# Reading a minibinder interface on deoxynucleoside kinase

The target is a deoxynucleoside kinase from Capnocytophaga, possibly just one domain of it. Its site is a helical stretch and the adjoining loop, with charged, polar and aromatic side chains.

Target sequence: MEEFVKVVEQILYMENFNTEVTADLKQKFAQLYAAYGANVPEKYRSDVNRMANKYVGVNVNAFSY

Starting minibinder, 90 residues: SPEEARLVRRIVRSYRSDDDLEAALRHLAELVEVLARENPGLVPVIERVRRAEPTPSGYHRQLSAVGAKLPAPDRKRMAALFVEAVEEES

Modelled complex:
């Protein structure tokens, strides 16, 4: 979980500065999202859902548990 | 610059480790003051950061506002500094 939150924050900083997120960070996000995406702290939930759609291509909605 | 890198590390520590959004925004305002020396378009952003809501959303909104006023090389440098600071904090 700590590594996942770290990767989420790093992606946010790249996006905030309008800088292309690296392939390495996208790959780390996809791997860690598969393991931890359901249990992310609530303060990151919306960002993680958006990133999953954008970088993984997963359509995240309230009906998918 | 060493001054920029030092301030970025303080911002990230305040946000991640201390969970102190008010401190994070204060240090962000200091960073914007430094950046405004060479990027005058950032001068109005200093007060915007000082008035920002101390929430994760408010914090990231201010970072985006700073990025919108920076030339591309400066944006890339800032992104790298913040990403590195997150890595170092762990």
């Amino acid at each position: 979980m700590e590594e996942f939150v770290k990767v989420v924050e790093q992606i946010l900083y790249m996006e905030n500065f309008n800088t292309e997120v690296t392939a390495d960070l996208k790959q780390k996000f996809a791997q860690l999202y598969a393991a931890y995406g359901a249990n992310v702290p609530e303060k990151y939930r919306s960002d993680v859902n958006r990133m999953a759609n954008k970088y993984v291509g997963v359509n995240v909605n309230a009906f998918s548990y | 610059s060493p001054e920029e890198a030092r301030l970025v590390r303080r911002i990230v520590r305040s946000y991640r480790s201390d969970d102190d959004l008010e401190a994070a925004l204060r240090h962000l305002a200091e960073l914007v003051e430094v950046l405004a020396r060479e990027n005058p378009g950032l001068v109005p952003v200093i007060e915007r950061v000082r008035r920002a809501e101390p929430t994760p959303s408010g914090y990231h909104r201010q970072l985006s506002a700073v990025g919108a006023k920076l030339p591309a090389p400066d944006r890339k440098r800032m992104a790298a500094l913040f990403v590195e600071a997150v890595e170092e904090e762990s």

All structures and binding effects described here are computed, and none is measured. Each design is compared with the template, the best design up to that point. Replaced residues belong to the binder, and the partners they touch belong to the target.

## The Asn16 and Phe17 end of the site

What follows from p.Asp18Pro and p.Ser64Thr, where Asp18 has no lasting target contact and Ser64 hydrogen-bonds to Asn16?

Predicted binding is essentially unchanged, and the template stays. Pro18 also lacks a partner, and Thr64 only grazes Asn16. The hydrogen bond may be dispensable, or new packing elsewhere on target Tyr13 and Lys43 may offset its loss.

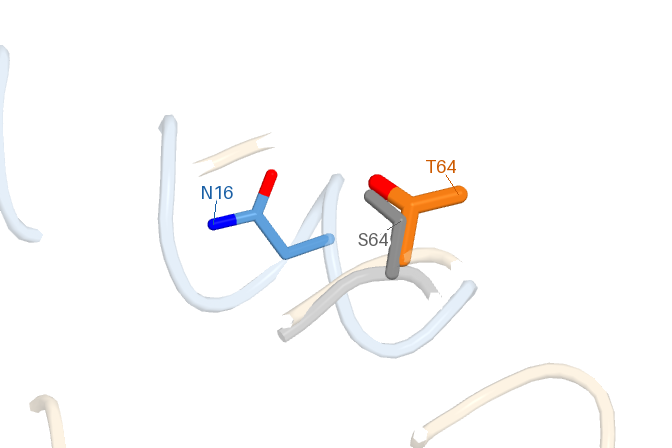
Binder p.Ser64Thr beside target Asn16, with the old side chain gray, the new one orange and target residues blue. Dashes in these pictures mark polar contacts in a single prediction; some don't hold up in repeat predictions, and the text doesn't count them.

Binder Tyr15 brushes Glu9 and Tyr13, while Met78 rests on Phe17. How do p.Tyr15Arg and p.Met78Phe fare?

The pair is computed to be about neutral and is not kept. Arg15 lies near the like charge of Lys43. Phe78 still packs on Phe17, suggesting that either hydrophobic side chain can serve there.

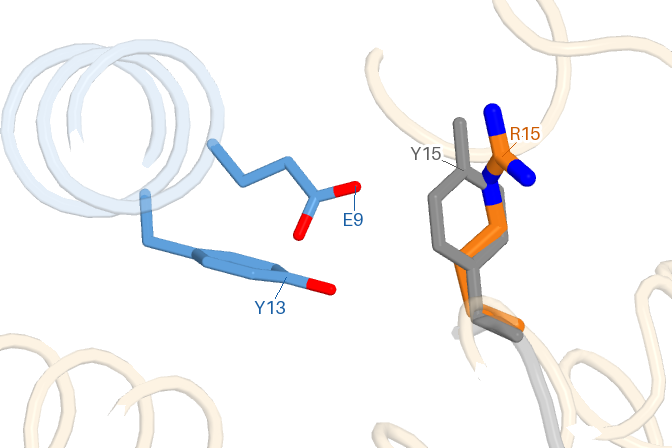
Binder p.Tyr15Arg with target Glu9 and Tyr13.

Binder Arg75 lies against Phe17. What does p.Arg75Gln do?

This replacement is computed to be favorable and enters the template. Gln75 keeps the packing and hydrogen-bonds to Asn18, although binder Ser64 loses its bond to target Asn16 and binder Ala79 leaves target Phe17. A shorter, neutral amide plausibly suits this boundary between an aromatic ring and a polar loop.

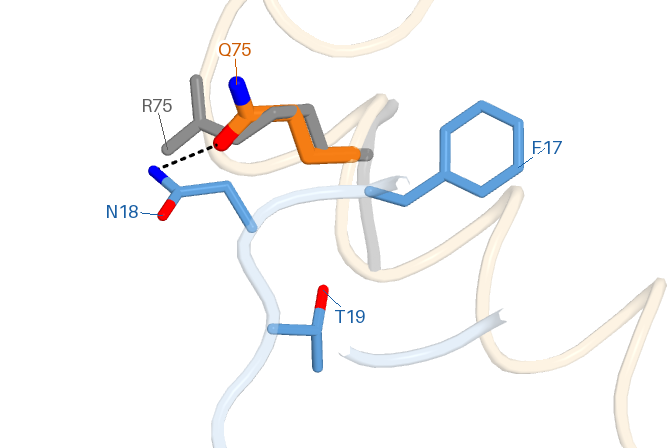
Binder p.Arg75Gln with target Phe17, Asn18 and Thr19.

Binder Leu63 and Phe82 both pack on Tyr13 and Phe17, and Leu63 also meets Asn16. What is the effect of p.Leu63Ile with p.Phe82Ile?

Predicted binding is reduced, so the template stands. Both isoleucines keep the same partners, but binder His60 loses its hydrogen bond to target Asn16. Isoleucine may cover the rings less well than phenylalanine, though this design alone cannot separate the replacements.

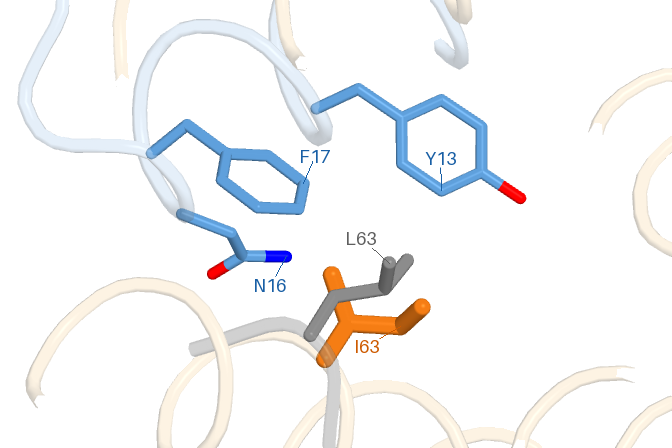
Binder p.Leu63Ile with target Tyr13, Asn16 and Phe17.

## The flanks of the site

Binder Glu87 forms a salt bridge with Lys6 and a hydrogen bond with Gln10, while His27 and Glu89 have no steady partners. What comes of p.His27Gly, p.Glu87Arg and p.Glu89Asp?

Together they improve predicted binding, and all three are carried forward. Arg87 gives up the salt bridge but packs on Gln10 and hydrogen-bonds to it. Asp89 gains a backbone hydrogen bond with Lys6, and Gly27 makes no steady contact. The new contacts may outweigh the lost bridge, but no single replacement can take the credit.

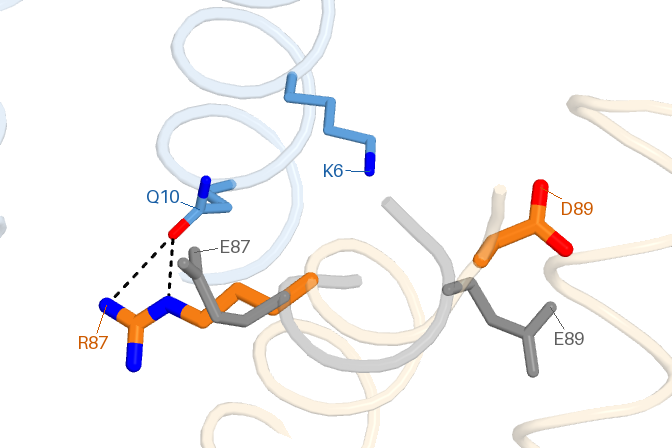
Binder p.Glu87Arg and p.Glu89Asp with target Lys6 and Gln10.

How does p.Lys76Arg affect a binder position that only skims Thr19?

It leaves predicted binding about the same and is set aside. Arg76 is just as peripheral, so exchanging one positive side chain for another probably matters little.

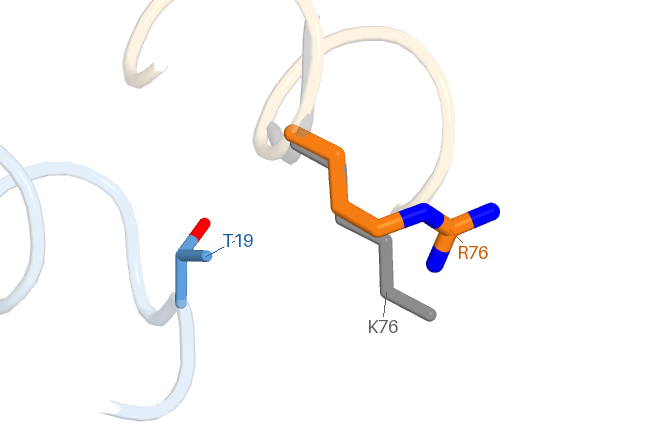
Binder p.Lys76Arg beside target Thr19.

Binder Arg16 forms salt bridges with Glu2 and Glu9 while lying near Lys6, and Ala79 packs on Thr19. What happens with p.Arg16Met and p.Ala79Glu?

The combination is computed to be strongly unfavorable and is dropped. Met16 packs on Glu9 but cannot form salt bridges, and Glu79 presses a charge against Met14 and Thr19. Either change could be costly.

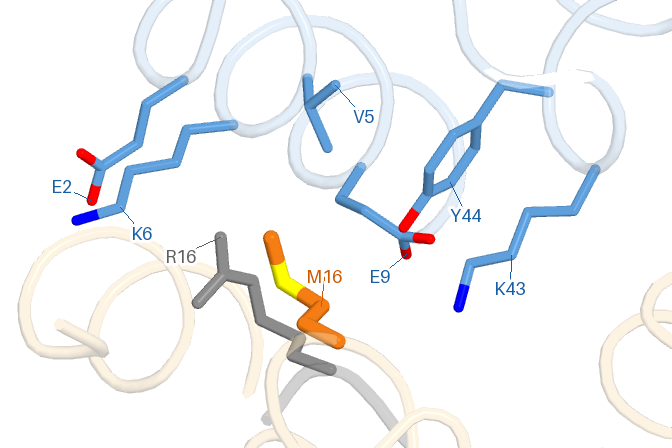
Binder p.Arg16Met with target Glu2, Val5, Lys6, Glu9, Lys43 and Tyr44.

## Around Tyr13

Binder Phe82 lies on Tyr13 and Phe17, and Asp89 has a backbone hydrogen bond with Lys6. Where do p.Phe82Ile and p.Asp89Asn lead?

Predicted binding is greatly reduced, and the template is retained. Both positions keep their partners, so those contacts offer little explanation. Losing the aromatic ring, or the negative charge near Lys6, may be responsible.

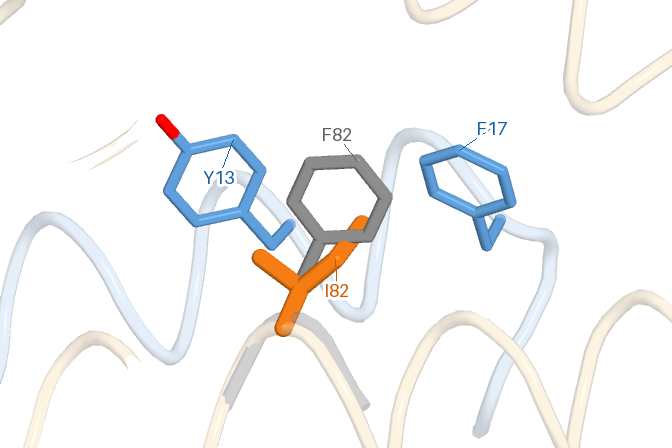
Binder p.Phe82Ile with target Tyr13 and Phe17.

What does p.Leu63Ile do alone, given that Leu63 packs on Tyr13, Asn16 and Phe17?

Predicted binding is practically unchanged, and leucine stays. Ile63 reaches the same residues. Although the template has since changed, this tolerance points to p.Phe82Ile as the likelier cause of the loss when the two were paired.

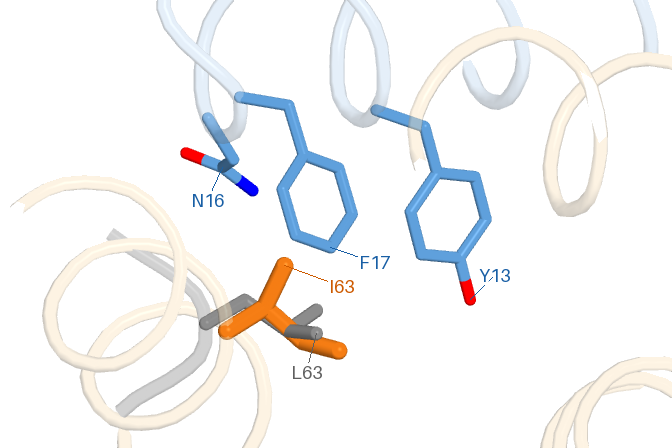
Binder p.Leu63Ile with target Tyr13, Asn16 and Phe17.

Binder Tyr15 now packs on Lys43 and shares a backbone hydrogen bond with it, while Leu63 sits as before. How do p.Tyr15Glu and p.Leu63Val compare?

Predicted binding is improved, making this the new template. Glu15 leaves Lys43 and lies near the like charge of Glu9, which hardly explains a gain. Val63 keeps leucine's partners, while binder His60 and Ser64 gain packing on target Tyr13 and Asn16, respectively. The smaller valine may let its helix settle closer, but its effect is not isolated.

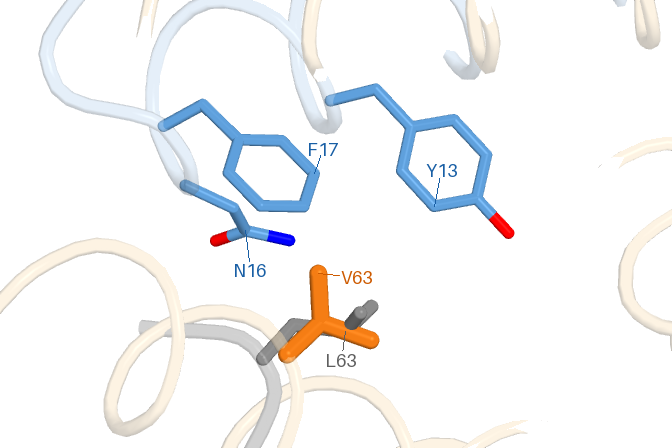
Binder p.Leu63Val with target Tyr13, Asn16 and Phe17.

Neither Leu21 nor Ala72 of the binder steadily touches the target. What results from p.Leu21Tyr and p.Ala72Pro?

The computed effect is negligible, and neither is adopted. Tyr21 hydrogen-bonds to Lys43, while Pro72 finds no partner. An exposed bond outside the main site may add little because water competes for it.

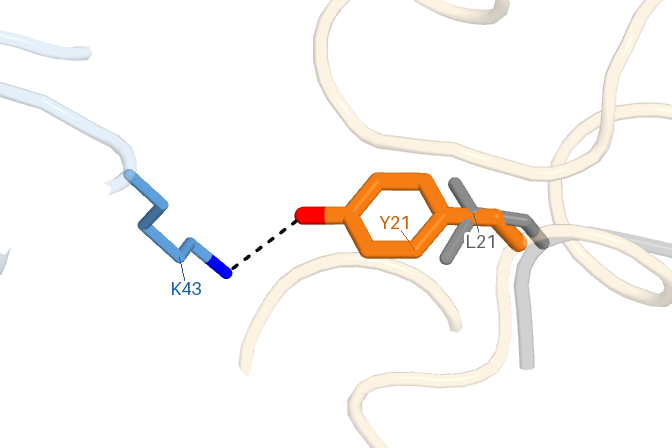
Binder p.Leu21Tyr beside target Lys43.

Binder Val12 grazes Tyr13, Glu15 lies near Glu9, and Lys76 skims Thr19. What follows from p.Val12Asn, p.Glu15Asp and p.Lys76Leu?

Predicted binding is sharply reduced, and the design is discarded. The binder cannot be placed reliably on the target, so contacts cannot explain the result. Asparagine and aspartate are relatively poor helix formers and might unsettle the binder's first helix.

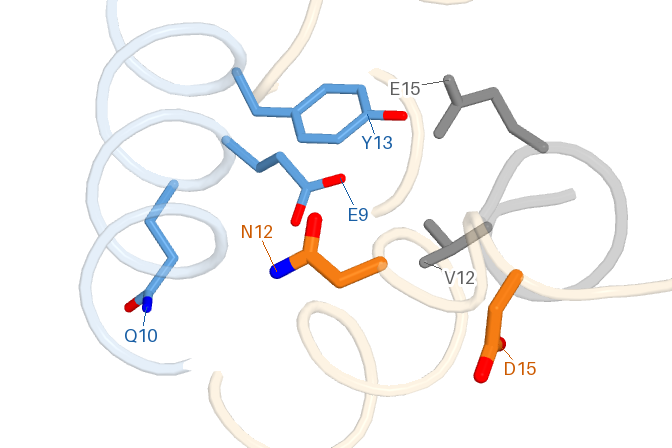
Binder p.Glu15Asp and p.Val12Asn, overlaid on the template's pose, with target Glu9, Gln10 and Tyr13.

Binder Tyr59 packs on Tyr13 and hydrogen-bonds to it, and Val63 meets Tyr13, Asn16 and Phe17. What do p.Tyr59Phe and p.Val63Ile change?

With predicted binding about level, the template remains. Phe59 loses the hydrogen bond but still packs, and Ile63 keeps valine's partners. The ring at position 59 seems to matter more than its hydroxyl.

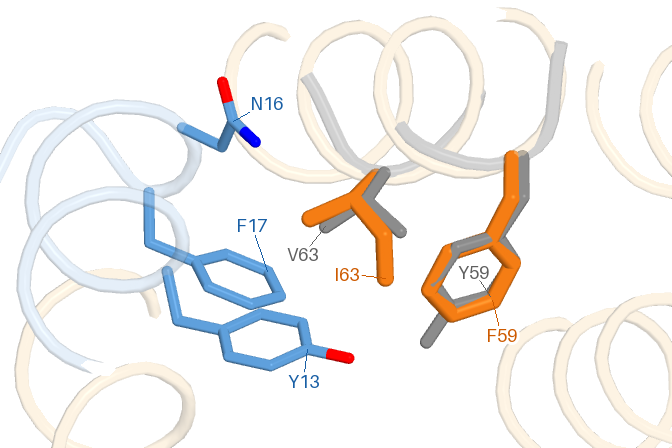
Binder p.Val63Ile and p.Tyr59Phe with target Tyr13, Asn16 and Phe17.

## From Phe17 back to Gln10

Binder Gly67 makes only glancing contact with Asn16 and Phe17. What is the effect of p.Gly67Met?

This single replacement is computed to be highly unfavorable and is rejected. Met67 packs on Phe17, but binder Leu70 and Gln75 lose that ring, and binder Val63 loses target Asn16. Glycine apparently leaves room that the target needs to nestle in.

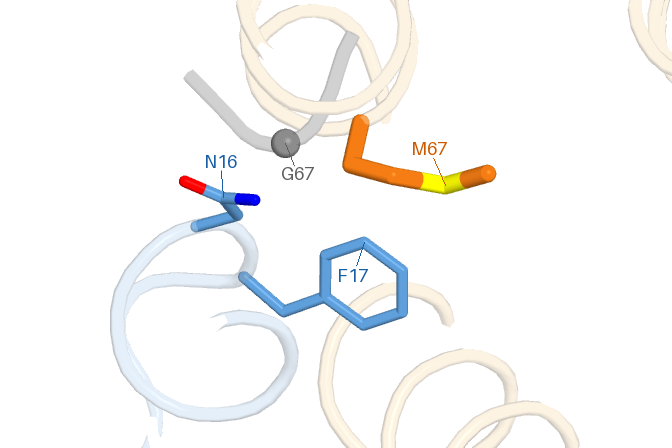
Binder p.Gly67Met with target Asn16 and Phe17.

Binder Arg16 bridges to Glu2 and Glu9, and Arg87 packs on and hydrogen-bonds to Gln10. How do p.Arg16Glu and p.Arg87Tyr fare?

Predicted binding is reduced, and both arginines stay. Glu16 only brushes Val5, Lys6 and Glu9, and Tyr87 scarcely reaches Gln10. Reversing the charge beside the target's glutamates is a plausible cost, as is the lost hydrogen bond.

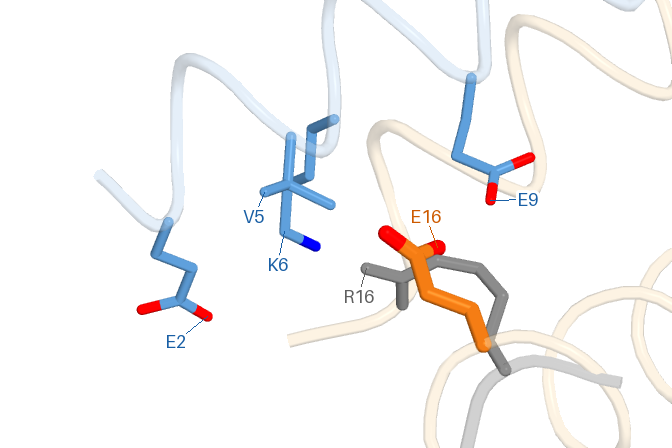
Binder p.Arg16Glu with target Glu2, Val5, Lys6 and Glu9.

Binder Val83 packs on Gln10 and Met14, and Arg87 also holds Gln10. What comes of p.Val83Gln with p.Arg87Tyr?

The pair is computed to be unfavorable, leaving the template in place. Gln83 hydrogen-bonds to Gln10 but loses Met14, while Tyr87 trades Gln10 for a backbone hydrogen bond with Lys6. The new bonds apparently fail to make up for the lost contacts.

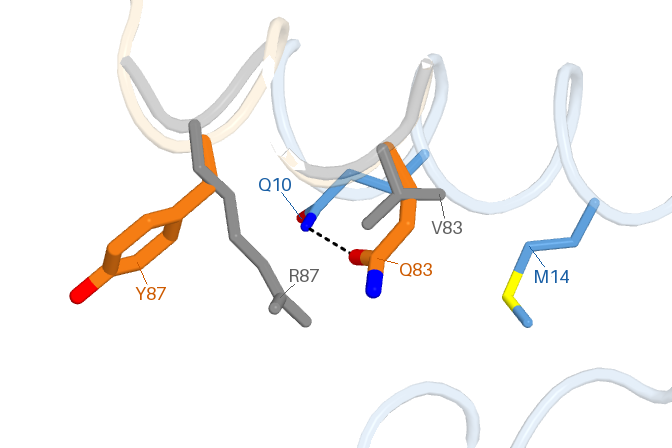
Binder p.Val83Gln and p.Arg87Tyr with target Gln10 and Met14.

## The whole interface

The best design carries p.Tyr15Glu, p.His27Gly, p.Leu63Val, p.Arg75Gln, p.Glu87Arg and p.Glu89Asp. Its predicted binding is greatly improved over the start, and its interface is modelled with confidence.

Final sequence: SPEEARLVRRIVRSERSDDDLEAALRGLAELVEVLARENPGLVPVIERVRRAEPTPSGYHRQVSAVGAKLPAPDQKRMAALFVEAVREDS

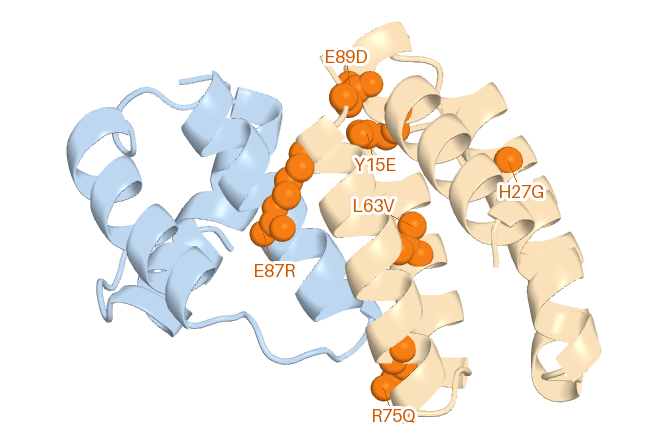
The final complex, with the target pale blue, the binder pale orange and side chains that differ from the start as orange spheres.

The predictions favor a hydrophobic cradle for target Tyr13 and Phe17, built from binder Tyr59, Val63, Leu70, Met78, Phe82 and Val86. They favor aromatic rings at binder positions 59 and 82, a compact aliphatic side chain at 63, and glycine at 67. Glutamine is preferred to arginine at 75, although its hydrogen bond to target Asn18 is absent from the final model.

Around this core, the favored design pairs binder Arg16 with target Glu2 and Glu9, His60 with target Asn16, Val83 with target Met14, Arg87 with target Gln10, and Asp89 with target Lys6.

The clearest thing to avoid is bulk at binder position 67. With less certainty, because these replacements came in combinations, the predictions also argue against removing the positive charge at 16, isoleucine at 82 and tyrosine at 87.